The binder covered a patch built from helices and the loops between them. Part of it was greasy, part of it was charged, and a stretch of exposed backbone ran along one edge. The target was a leucine-rich repeat variant protein from Demequina, possibly a single domain of it, and the binder was an antibody Fv with a heavy chain (VH) and a light chain (VL).

Target sequence: MRLLARDRRAEVRAAVAASTTIPDDLALELLADRSAVVRWSLLTMRDGDLRFARALVDDPDEMNRAHARFMLFQAGERAEH

Starting design: VH: QVQLVQSGAEVKKPGSSVKVSCKASGGTSRINVVSWVRQAPGQGLEWMGWINSTEGEPNYAQKFQGRVIITADESSNTAYMELNSLKSEDTAVYYCAKRKYNSDNDPVSPNSRSSIIWGQGTMVTVSS VL: DIVLTQTPLSLPVSLGDQASISCRSSQSLLYPFYSNLLHWYLQKPGQSPKLLIYKAFIRASGVPDRFSGSGSGTDFTLKISRVEAEDLGVYFCSQGMLGETATFGAGTKLELK

Computed backbone of the complex, before any changes:
Amino acid sequence: MRLLARDRRAEVRAAVAASTTIPDDLALELLADRSAVVRWSLLTMRDGDLRFARALVDDPDEMNRAHARFMLFQAGERAEH
Amino acid sequence: QVQLVQSGAEVKKPGSSVKVSCKASGGTSRINVVSWVRQAPGQGLEWMGWINSTEGEPNYAQKFQGRVIITADESSNTAYMELNSLKSEDTAVYYCAKRKYNSDNDPVSPNSRSSIIWGQGTMVTVSS
Amino acid sequence: DIVLTQTPLSLPVSLGDQASISCRSSQSLLYPFYSNLLHWYLQKPGQSPKLLIYKAFIRASGVPDRFSGSGSGTDFTLKISRVEAEDLGVYFCSQGMLGETATFGAGTKLELK
Repeated sequence: MRLLARDRRAEVRAAVAASTTIPDDLALELLADRSAVVRWSLLTMRDGDLRFARALVDDPDEMNRAHARFMLFQAGERAEH
Repeated sequence: QVQLVQSGAEVKKPGSSVKVSCKASGGTSRINVVSWVRQAPGQGLEWMGWINSTEGEPNYAQKFQGRVIITADESSNTAYMELNSLKSEDTAVYYCAKRKYNSDNDPVSPNSRSSIIWGQGTMVTVSS
Repeated sequence: DIVLTQTPLSLPVSLGDQASISCRSSQSLLYPFYSNLLHWYLQKPGQSPKLLIYKAFIRASGVPDRFSGSGSGTDFTLKISRVEAEDLGVYFCSQGMLGETATFGAGTKLELK
């Protein structure tokens, strides 16, 4: 899993991000991934852990940003800084 | 661990009202988004509505629009459901439920899956 | 109004059997930027419902891997690979955002033959 998390192909790294069995430190490392698809996989597959929505509430990708804010709204948290 | 603790059973006459409370206790969980569901004896589950405590404005199932009032008090960590103009067909167990988030606990867990916490249920009997 | 139709309404089994329960939705539950918003609950006698599967496939926290969900759009299935005594009860499917809006199916009673 750790080798695949550093693969050049975003779809491979997104598949790692989508796995809920990877270590927590690896999941947090992938939050800094340059691909919006990888960050989106983290966000959507970890919807029970608001740390990921909080990290992506101001994400440069519009879809990630909108979804992260929606997740925080559903959780009863403020979506804005 | 976080629990939803509901108020006790009630016996009501037709035409009266009932107000059921649902308090989040244990852990760090807050009343934020709470749903209300009822179950008549021997019957299935029936959604009544929900509230987001930060918004203050509830959403109701159309069947209950005009008869149900759902509120929340963040300071007491308690949600309420009031059902007016009670009829015998309103005899049911009333449940509150909320989504449990992993981040509601202090220790970080590698398991990122969610759950739903249900109250123990409140039996409301409407008898003539 | 979304209608969820469960089949069968009663499912008699022996312990160790595989069980399969169907839920059909009157509208697609697959949203463009989300998974399918279809969930499964178990209610044991005298207890509150318990979430088993959410978003069609994802086992809730603490749910054993003998439970699995499949399907997309309008047709969904819950499977139990080997039924144990603690699995007996009524299974409900539900639609909507988890923890908010929900329509429930009528239920499927899993019971011993």

Residues were counted sequentially along each chain as shown, not by an antibody numbering scheme. The structures were modelled, and every change in binding described here was predicted, not measured.

On the target, W40, M63, F70 and F73 offered apolar surface. D47 supplied negative charge in a loop, R51 and R54 supplied positive charge, and G76 to A79 formed another loop. In the starting design, VH Y101 packed against G48, L50 and A75, VH R99 formed a salt bridge with D47, and VL F33 rested on M63. This design was the first current lead.

## Step 1: VL P32→G

The swap P32→G fell in CDR-L1 of VL. The proline had no steady contact with the target, although its neighbor F33 did.

The variant was predicted to bind the target more loosely than the current lead, which stayed in place. The model gave no dependable pose for the glycine. The contacts did not explain the loss; glycine is more flexible than proline, so a less ordered loop was one possibility.

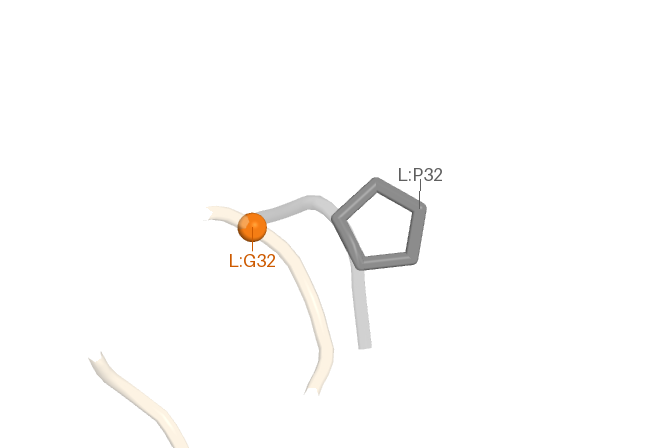
VL P32→G, with the old side chain in gray and the new residue in orange; no target residue, which would be blue, lies close enough to be drawn. The close-ups each come from a single predicted structure, whose polar contacts are dashed; some don't hold up in repeat predictions, and the text doesn't count them.

## Step 2: VH V33→A + N105→G, VL P32→G

V33→A in CDR-H1 and N105→G in CDR-H3 were joined by P32→G in VL. VH V33 packed against the target's Q74, while N105 and P32 had no steady contact.

It seemed from the prediction that these swaps, placed together in the current lead, were strongly unfavorable to binding. The lead did not change. No reliable pose came with the result, and the old contacts could not show which swap was responsible.

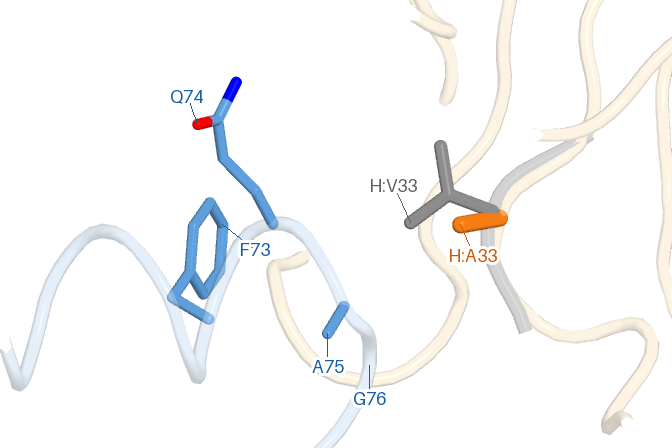
VH V33→A laid onto the earlier design's pose, with target residues F73, Q74, A75 and G76.

## Step 3: VH Y101→L

Y101→L was a single swap in CDR-H3. The tyrosine packed against the target's G48, L50 and A75, near the middle of the heavy chain's contact area.

Predicted call: much worse. The current lead was kept. The variant's placement was too uncertain to read new contacts from. Leucine is apolar but has no aromatic ring, so the loss probably reflected the flat packing surface that went with the tyrosine.

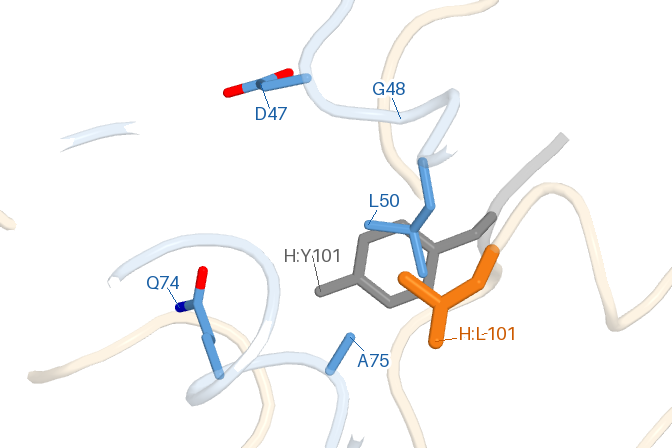
VH Y101→L, with target residues D47, G48, L50, Q74 and A75.

## Step 4: VH Y101→I + P110→N, VL Y54→R

Y101→I and P110→N changed CDR-H3, and Y54→R changed a framework position in VL. VH Y101 had the same packing as before, P110 lightly touched the target's T20 and D24, and VL Y54 hydrogen-bonded to D47.

Adding the three swaps was expected to make binding much weaker, and the lead stood. The modelled pose could not be trusted in detail. Isoleucine also lacks an aromatic ring, which fitted the result of Step 3, but the other two swaps may have contributed.

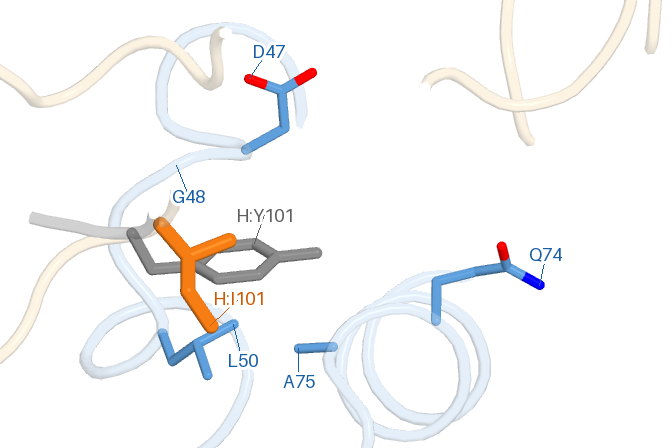
VH Y101→I, with target residues D47, G48, L50, Q74 and A75.

## Step 5: VH N52→L + S103→D + S114→K

N52→L lay in CDR-H2, and S103→D and S114→K lay in CDR-H3. The N52 side chain hydrogen-bonded to the backbone of the target's F73. S103 grazed R54, and S114 grazed G48.

Assessed for binding to the target, the variant was predicted to bind far less strongly than the current lead, which was retained. Its pose was not clear enough to interpret. Leucine's side chain cannot hydrogen-bond, so losing the link to F73 was a likely part of the cause, though not an isolated one.

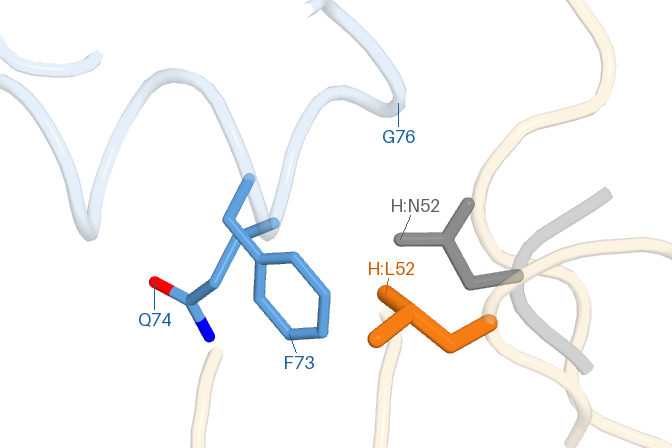
VH N52→L laid onto the earlier design's pose, with target residues F73, Q74 and G76.

## Step 6: VH V33→A + E55→N + Y101→F

V33→A, E55→N and Y101→F changed one residue in each heavy-chain CDR. V33 packed on the target's Q74, E55 on F73, and Y101 on G48, L50 and A75.

The variant was predicted to bind the target more tightly, and it became the current lead with all three swaps. A33 now packed on F73 and Q74, while N55 had no steady contact. F101 reached D47, G48, L50, M71, Q74 and A75, and R99 gained a hydrogen bond to Q74. Phenylalanine kept the ring and dropped the polar hydroxyl, which may have suited the apolar L50 and M71, but the gain belonged to the trio.

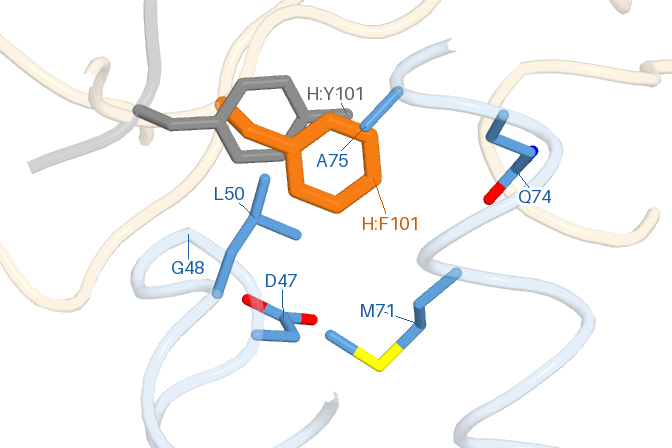
VH Y101→F, with target residues D47, G48, L50, M71, Q74 and A75.

## Step 7: VH S29→F + A33→V + D106→K

S29→F and A33→V lay in CDR-H1, and D106→K lay in CDR-H3. The S29 side chain hydrogen-bonded to the backbone of the target's G76, A33 packed on F73 and Q74, and D106 touched nothing steadily.

It seemed from the prediction that this set was unfavorable to binding, so the current lead carried on. V33 kept the packing on F73 and Q74, but F29 and K106 made no steady contact. VH N32 gained a hydrogen bond to the backbone of A75, and VL E100 gained packing and a hydrogen bond at Q74. Phenylalanine could not replace the serine's hydrogen bond, which may have outweighed those gains.

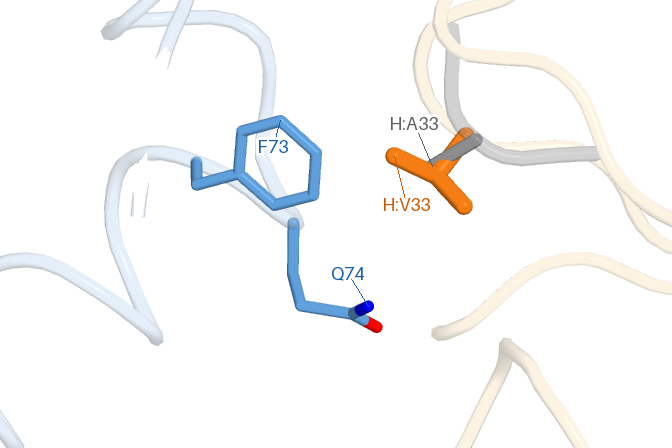
VH A33→V, with the old binder laid onto the new pose and target residues F73 and Q74.

## Step 8: VH A33→V + N111→L + S114→G

A33→V was combined with N111→L and S114→G, both in CDR-H3. A33 packed on the target's F73 and Q74, N111 brushed D49, and S114 brushed D47 and G48.

Predicted call: worse. The lead was unchanged. V33 kept its packing and gained a backbone-to-backbone hydrogen bond with Q74, and G114 gained one with D47. However, VH R99 lost both its salt bridge and its hydrogen bond to D47, and S112 lost its backbone link to G48. The lost charge pairing was the likeliest reason, though no single swap could be blamed for it.

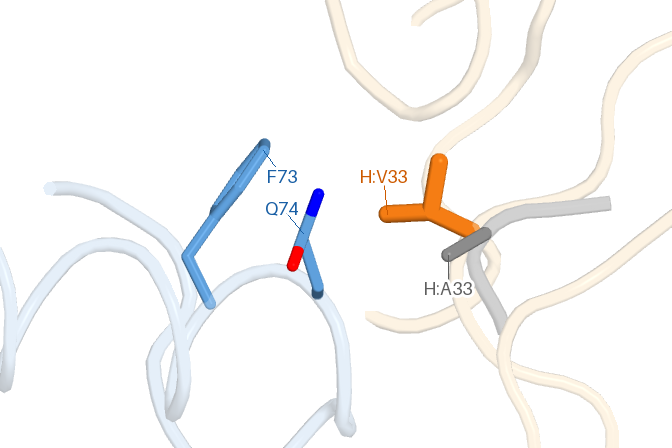
VH A33→V, with the old binder laid onto the new pose and target residues F73 and Q74.

## Step 9: VH D104→L

D104→L was a single swap in CDR-H3. The aspartate formed a salt bridge with the target's R54.

Adding it was expected to make binding much weaker, and the current lead remained. The variant had no pose firm enough to describe. Leucine has no charge to pair with R54, which offered a simple explanation.

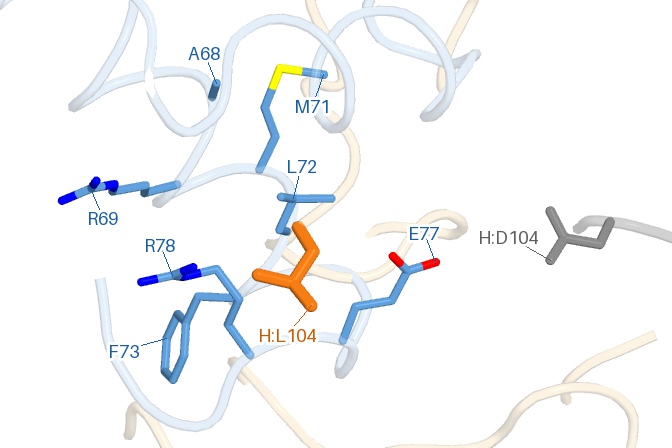
VH D104→L laid onto the earlier design's pose, with target residues A68, R69, M71, L72, F73, E77 and R78.

## Step 10: VH R30→Q + R99→Y + F101→L

R30→Q lay in CDR-H1, and R99→Y and F101→L lay in CDR-H3. The R30 side chain hydrogen-bonded to the backbone of the target's G76 and E77 and packed on G76, R78 and A79. R99 paired with D47 and hydrogen-bonded to Q74, and F101 packed broadly around L50 and M71.

Assessed for binding to the target, the variant was predicted to bind far less strongly than the current lead, which was kept. The model could not place it dependably. The set removed two positive charges and an aromatic ring, any of which could have mattered.

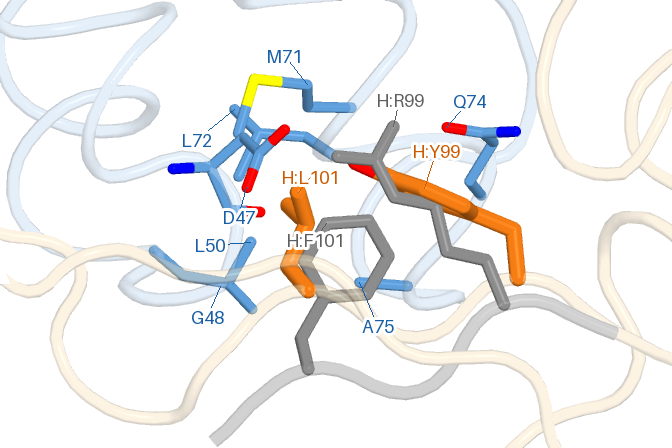
VH F101→L and R99→Y laid onto the earlier design's pose, with target residues D47, G48, L50, M71, L72, Q74 and A75.

## Step 11: VL G99→E

G99→E was a single swap in CDR-L3. The glycine made only slight contact with the target's Q74.

The variant was predicted to bind the target much more loosely, and the lead held. No trustworthy pose emerged. Glutamate put a long, charged side chain where there had been none, and a lack of room for it was a plausible cause.

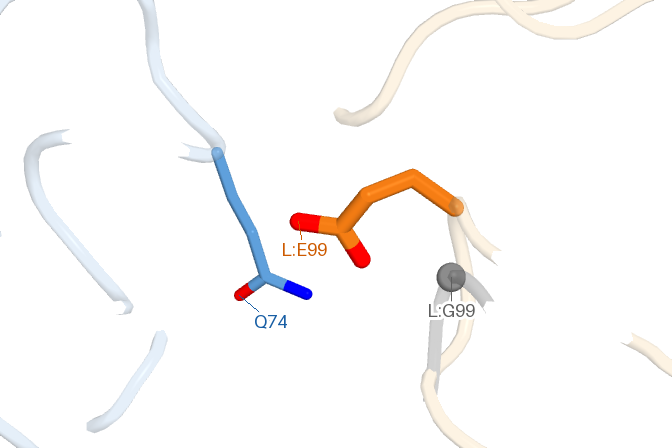
VL G99→E, with target residue Q74.

## Step 12: VH N52→V + D104→Y, VL K55→N

N52→V and D104→Y changed VH, and K55→N changed CDR-L2 of VL. VH N52 now lightly touched the target's F73 and H81, and D104 paired with R54. VL K55 formed a salt bridge with D47 and hydrogen-bonded to the backbone of T44.

It seemed from the prediction that the trio was strongly unfavorable to binding, so nothing was carried forward. Its pose was left unresolved. Neither tyrosine nor asparagine carries a full charge, so two salt bridges were probably lost together.

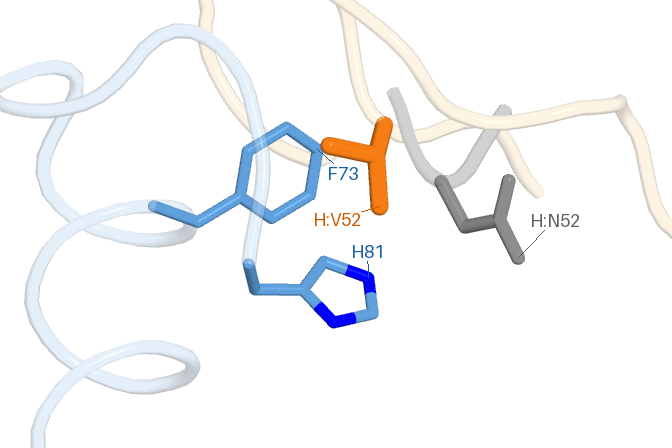
VH N52→V laid onto the earlier design's pose, with target residues F73 and H81.

## Step 13: VH S53→D + F101→D + S114→R

S53→D lay in CDR-H2, and F101→D and S114→R lay in CDR-H3. S53 packed on the target's F73, F101 packed across D47, G48, L50, M71, Q74 and A75, and S114 lightly touched D47 and G48.

Predicted call: much worse. The current lead was untouched. The new contacts could not be read with any assurance. Aspartate at 101 placed a negative charge near apolar L50 and M71 and close to acidic D47, a likely but not isolated cause.

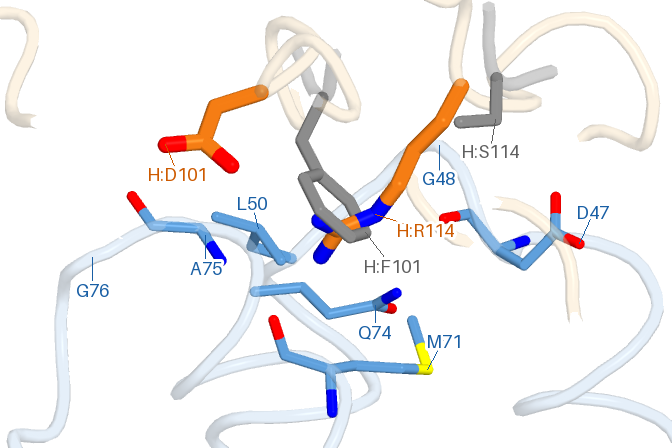
VH F101→D and S114→R laid onto the earlier design's pose, with target residues D47, G48, L50, M71, Q74, A75 and G76.

## Step 14: VH N52→Y + R113→H + S114→T

N52→Y lay in CDR-H2, and R113→H and S114→T lay in CDR-H3. All three old residues made light contacts: N52 with the target's F73 and H81, R113 with G48, and S114 with D47 and G48.

Adding these swaps was expected to make binding much weaker, and the lead stayed. The model reached no settled pose. Such light contacts did not account for so large a loss, although tyrosine's extra bulk at 52 may have played a part.

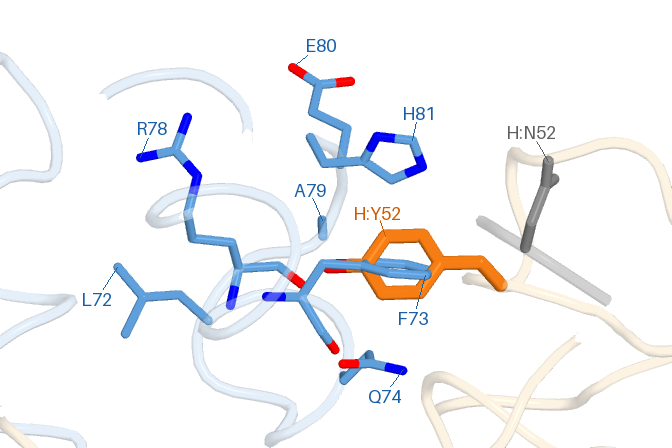
VH N52→Y laid onto the earlier design's pose, with target residues L72, F73, Q74, R78, A79, E80 and H81.

## Step 15: VH N32→G

N32→G was a single swap in CDR-H1. The asparagine side chain hydrogen-bonded to the backbone of the target's F73 and R78 and packed on F73.

Assessed for binding to the target, the variant was predicted to bind more strongly than the current lead, and it took over that role. G32 only skimmed Q74, A75 and G76. Nearby, A33 gained a backbone-to-backbone hydrogen bond with Q74, and T54 packed on G76 and hydrogen-bonded to the backbone of R78. The smaller glycine may have let these neighbors come closer, which would have offset the lost bonds.

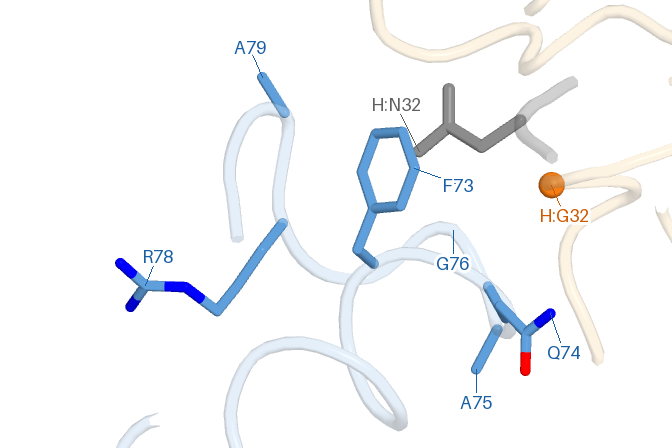
VH N32→G, with target residues F73, Q74, A75, G76, R78 and A79.

## Step 16: VL P32→G + F33→Y + A102→V

P32→G and F33→Y lay in CDR-L1, and A102→V lay in CDR-L3. F33 packed on the target's M63, while P32 and A102 had no steady contact.

The variant was predicted to bind the target more tightly, and all three swaps entered the current lead. Y33 packed on A36, V37, W40, D61 and M63 and hydrogen-bonded to D61, while G32 lightly touched W40 and M63. VH N55 gained contacts with A79 and VH N102 with G48, but VH T54 lost its packing on R78 and VL E100 its hydrogen bond to Q74. Tyrosine kept the ring and added a hydroxyl, a likely source of the gain, though the swaps were not separated.

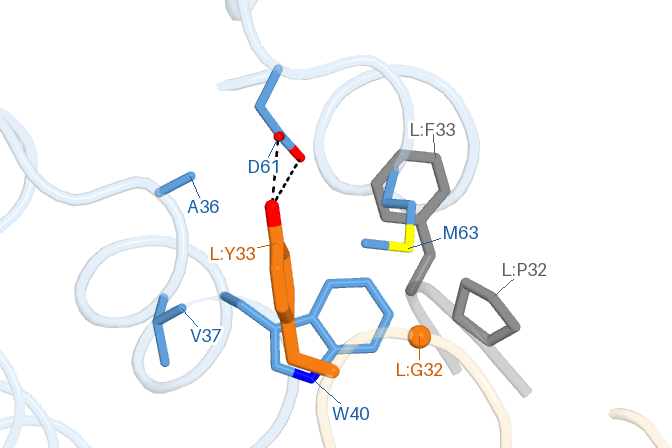
VL F33→Y and P32→G, with the old binder laid onto the new pose and target residues A36, V37, W40, D61 and M63.

## Step 17: VL S35→T

S35→T was a single swap in CDR-L1. The serine hydrogen-bonded to the target's W40.

It seemed from the prediction that the swap was inconsequential for binding, and the current lead was left as it was. T35 kept the bond to W40, as its own hydroxyl would allow. A backbone hydrogen bond from VH S114 to D47 disappeared, as did some packing by VL Y33 on A36 and VL Y54 on D47, without a predicted cost.

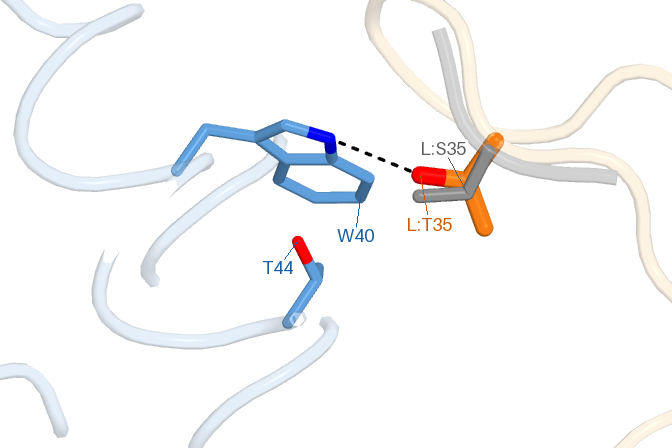
VL S35→T, with target residues W40 and T44.

## The final design and what this target wants

The best design overall was the one from Step 16. It carried N32→G, V33→A, E55→N and Y101→F in VH, and P32→G, F33→Y and A102→V in VL. It was predicted to bind far more strongly than the starting design.

Final design: VH: QVQLVQSGAEVKKPGSSVKVSCKASGGTSRIGAVSWVRQAPGQGLEWMGWINSTNGEPNYAQKFQGRVIITADESSNTAYMELNSLKSEDTAVYYCAKRKFNSDNDPVSPNSRSSIIWGQGTMVTVSS VL: DIVLTQTPLSLPVSLGDQASISCRSSQSLLYGYYSNLLHWYLQKPGQSPKLLIYKAFIRASGVPDRFSGSGSGTDFTLKISRVEAEDLGVYFCSQGMLGETVTFGAGTKLELK

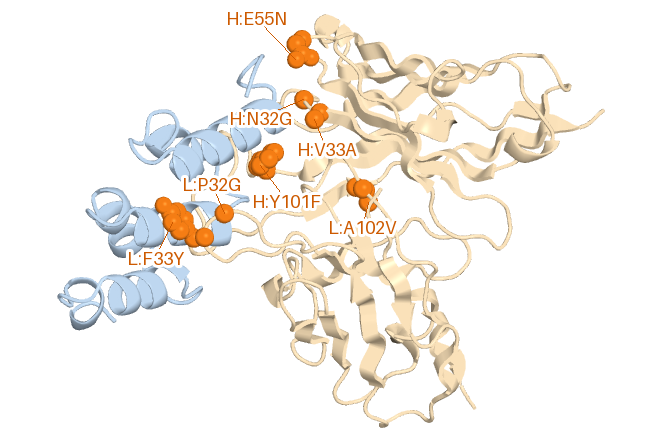
The whole final complex, with the target in pale blue, the binder in pale orange, and the side chains that differ from the start as orange spheres.

The predictions favored an aromatic ring at VH 101, set against the target's G48, L50, Q74 and A75. Leucine failed there on its own, and isoleucine, leucine and aspartate all appeared in losing sets. Phenylalanine came in with a gain, but its edge over tyrosine was never isolated.

They also favored matched charges. The clearest case was an acid at VH 104 facing R54, since leucine alone was costly. Positive side chains at VH 99 and VL 55 suited D47, though their replacements were tested only alongside other swaps.

Along the F73 to A79 edge, small or polar heavy-chain residues looked best. Glycine at VH 32 helped on its own. Asparagine at VH 52 bonded to the backbone of F73, and leucine, valine and tyrosine there all came in losing sets. Alanine at VH 33 was less certain: it appeared in one losing set and one winning set, while a return to valine appeared in two losing ones.

On the light chain, tyrosine at VL 33 suited the mix of apolar W40 and M63 with polar D61. Glycine at VL 32 lost alone but was part of a winning set, so its value may depend on its neighbors. A hydroxyl at VL 35 served W40 equally well from serine or threonine.

What the predictions advised against was removing the ring at VH 101, removing the acid at VH 104, or placing a large charged side chain at VL 99.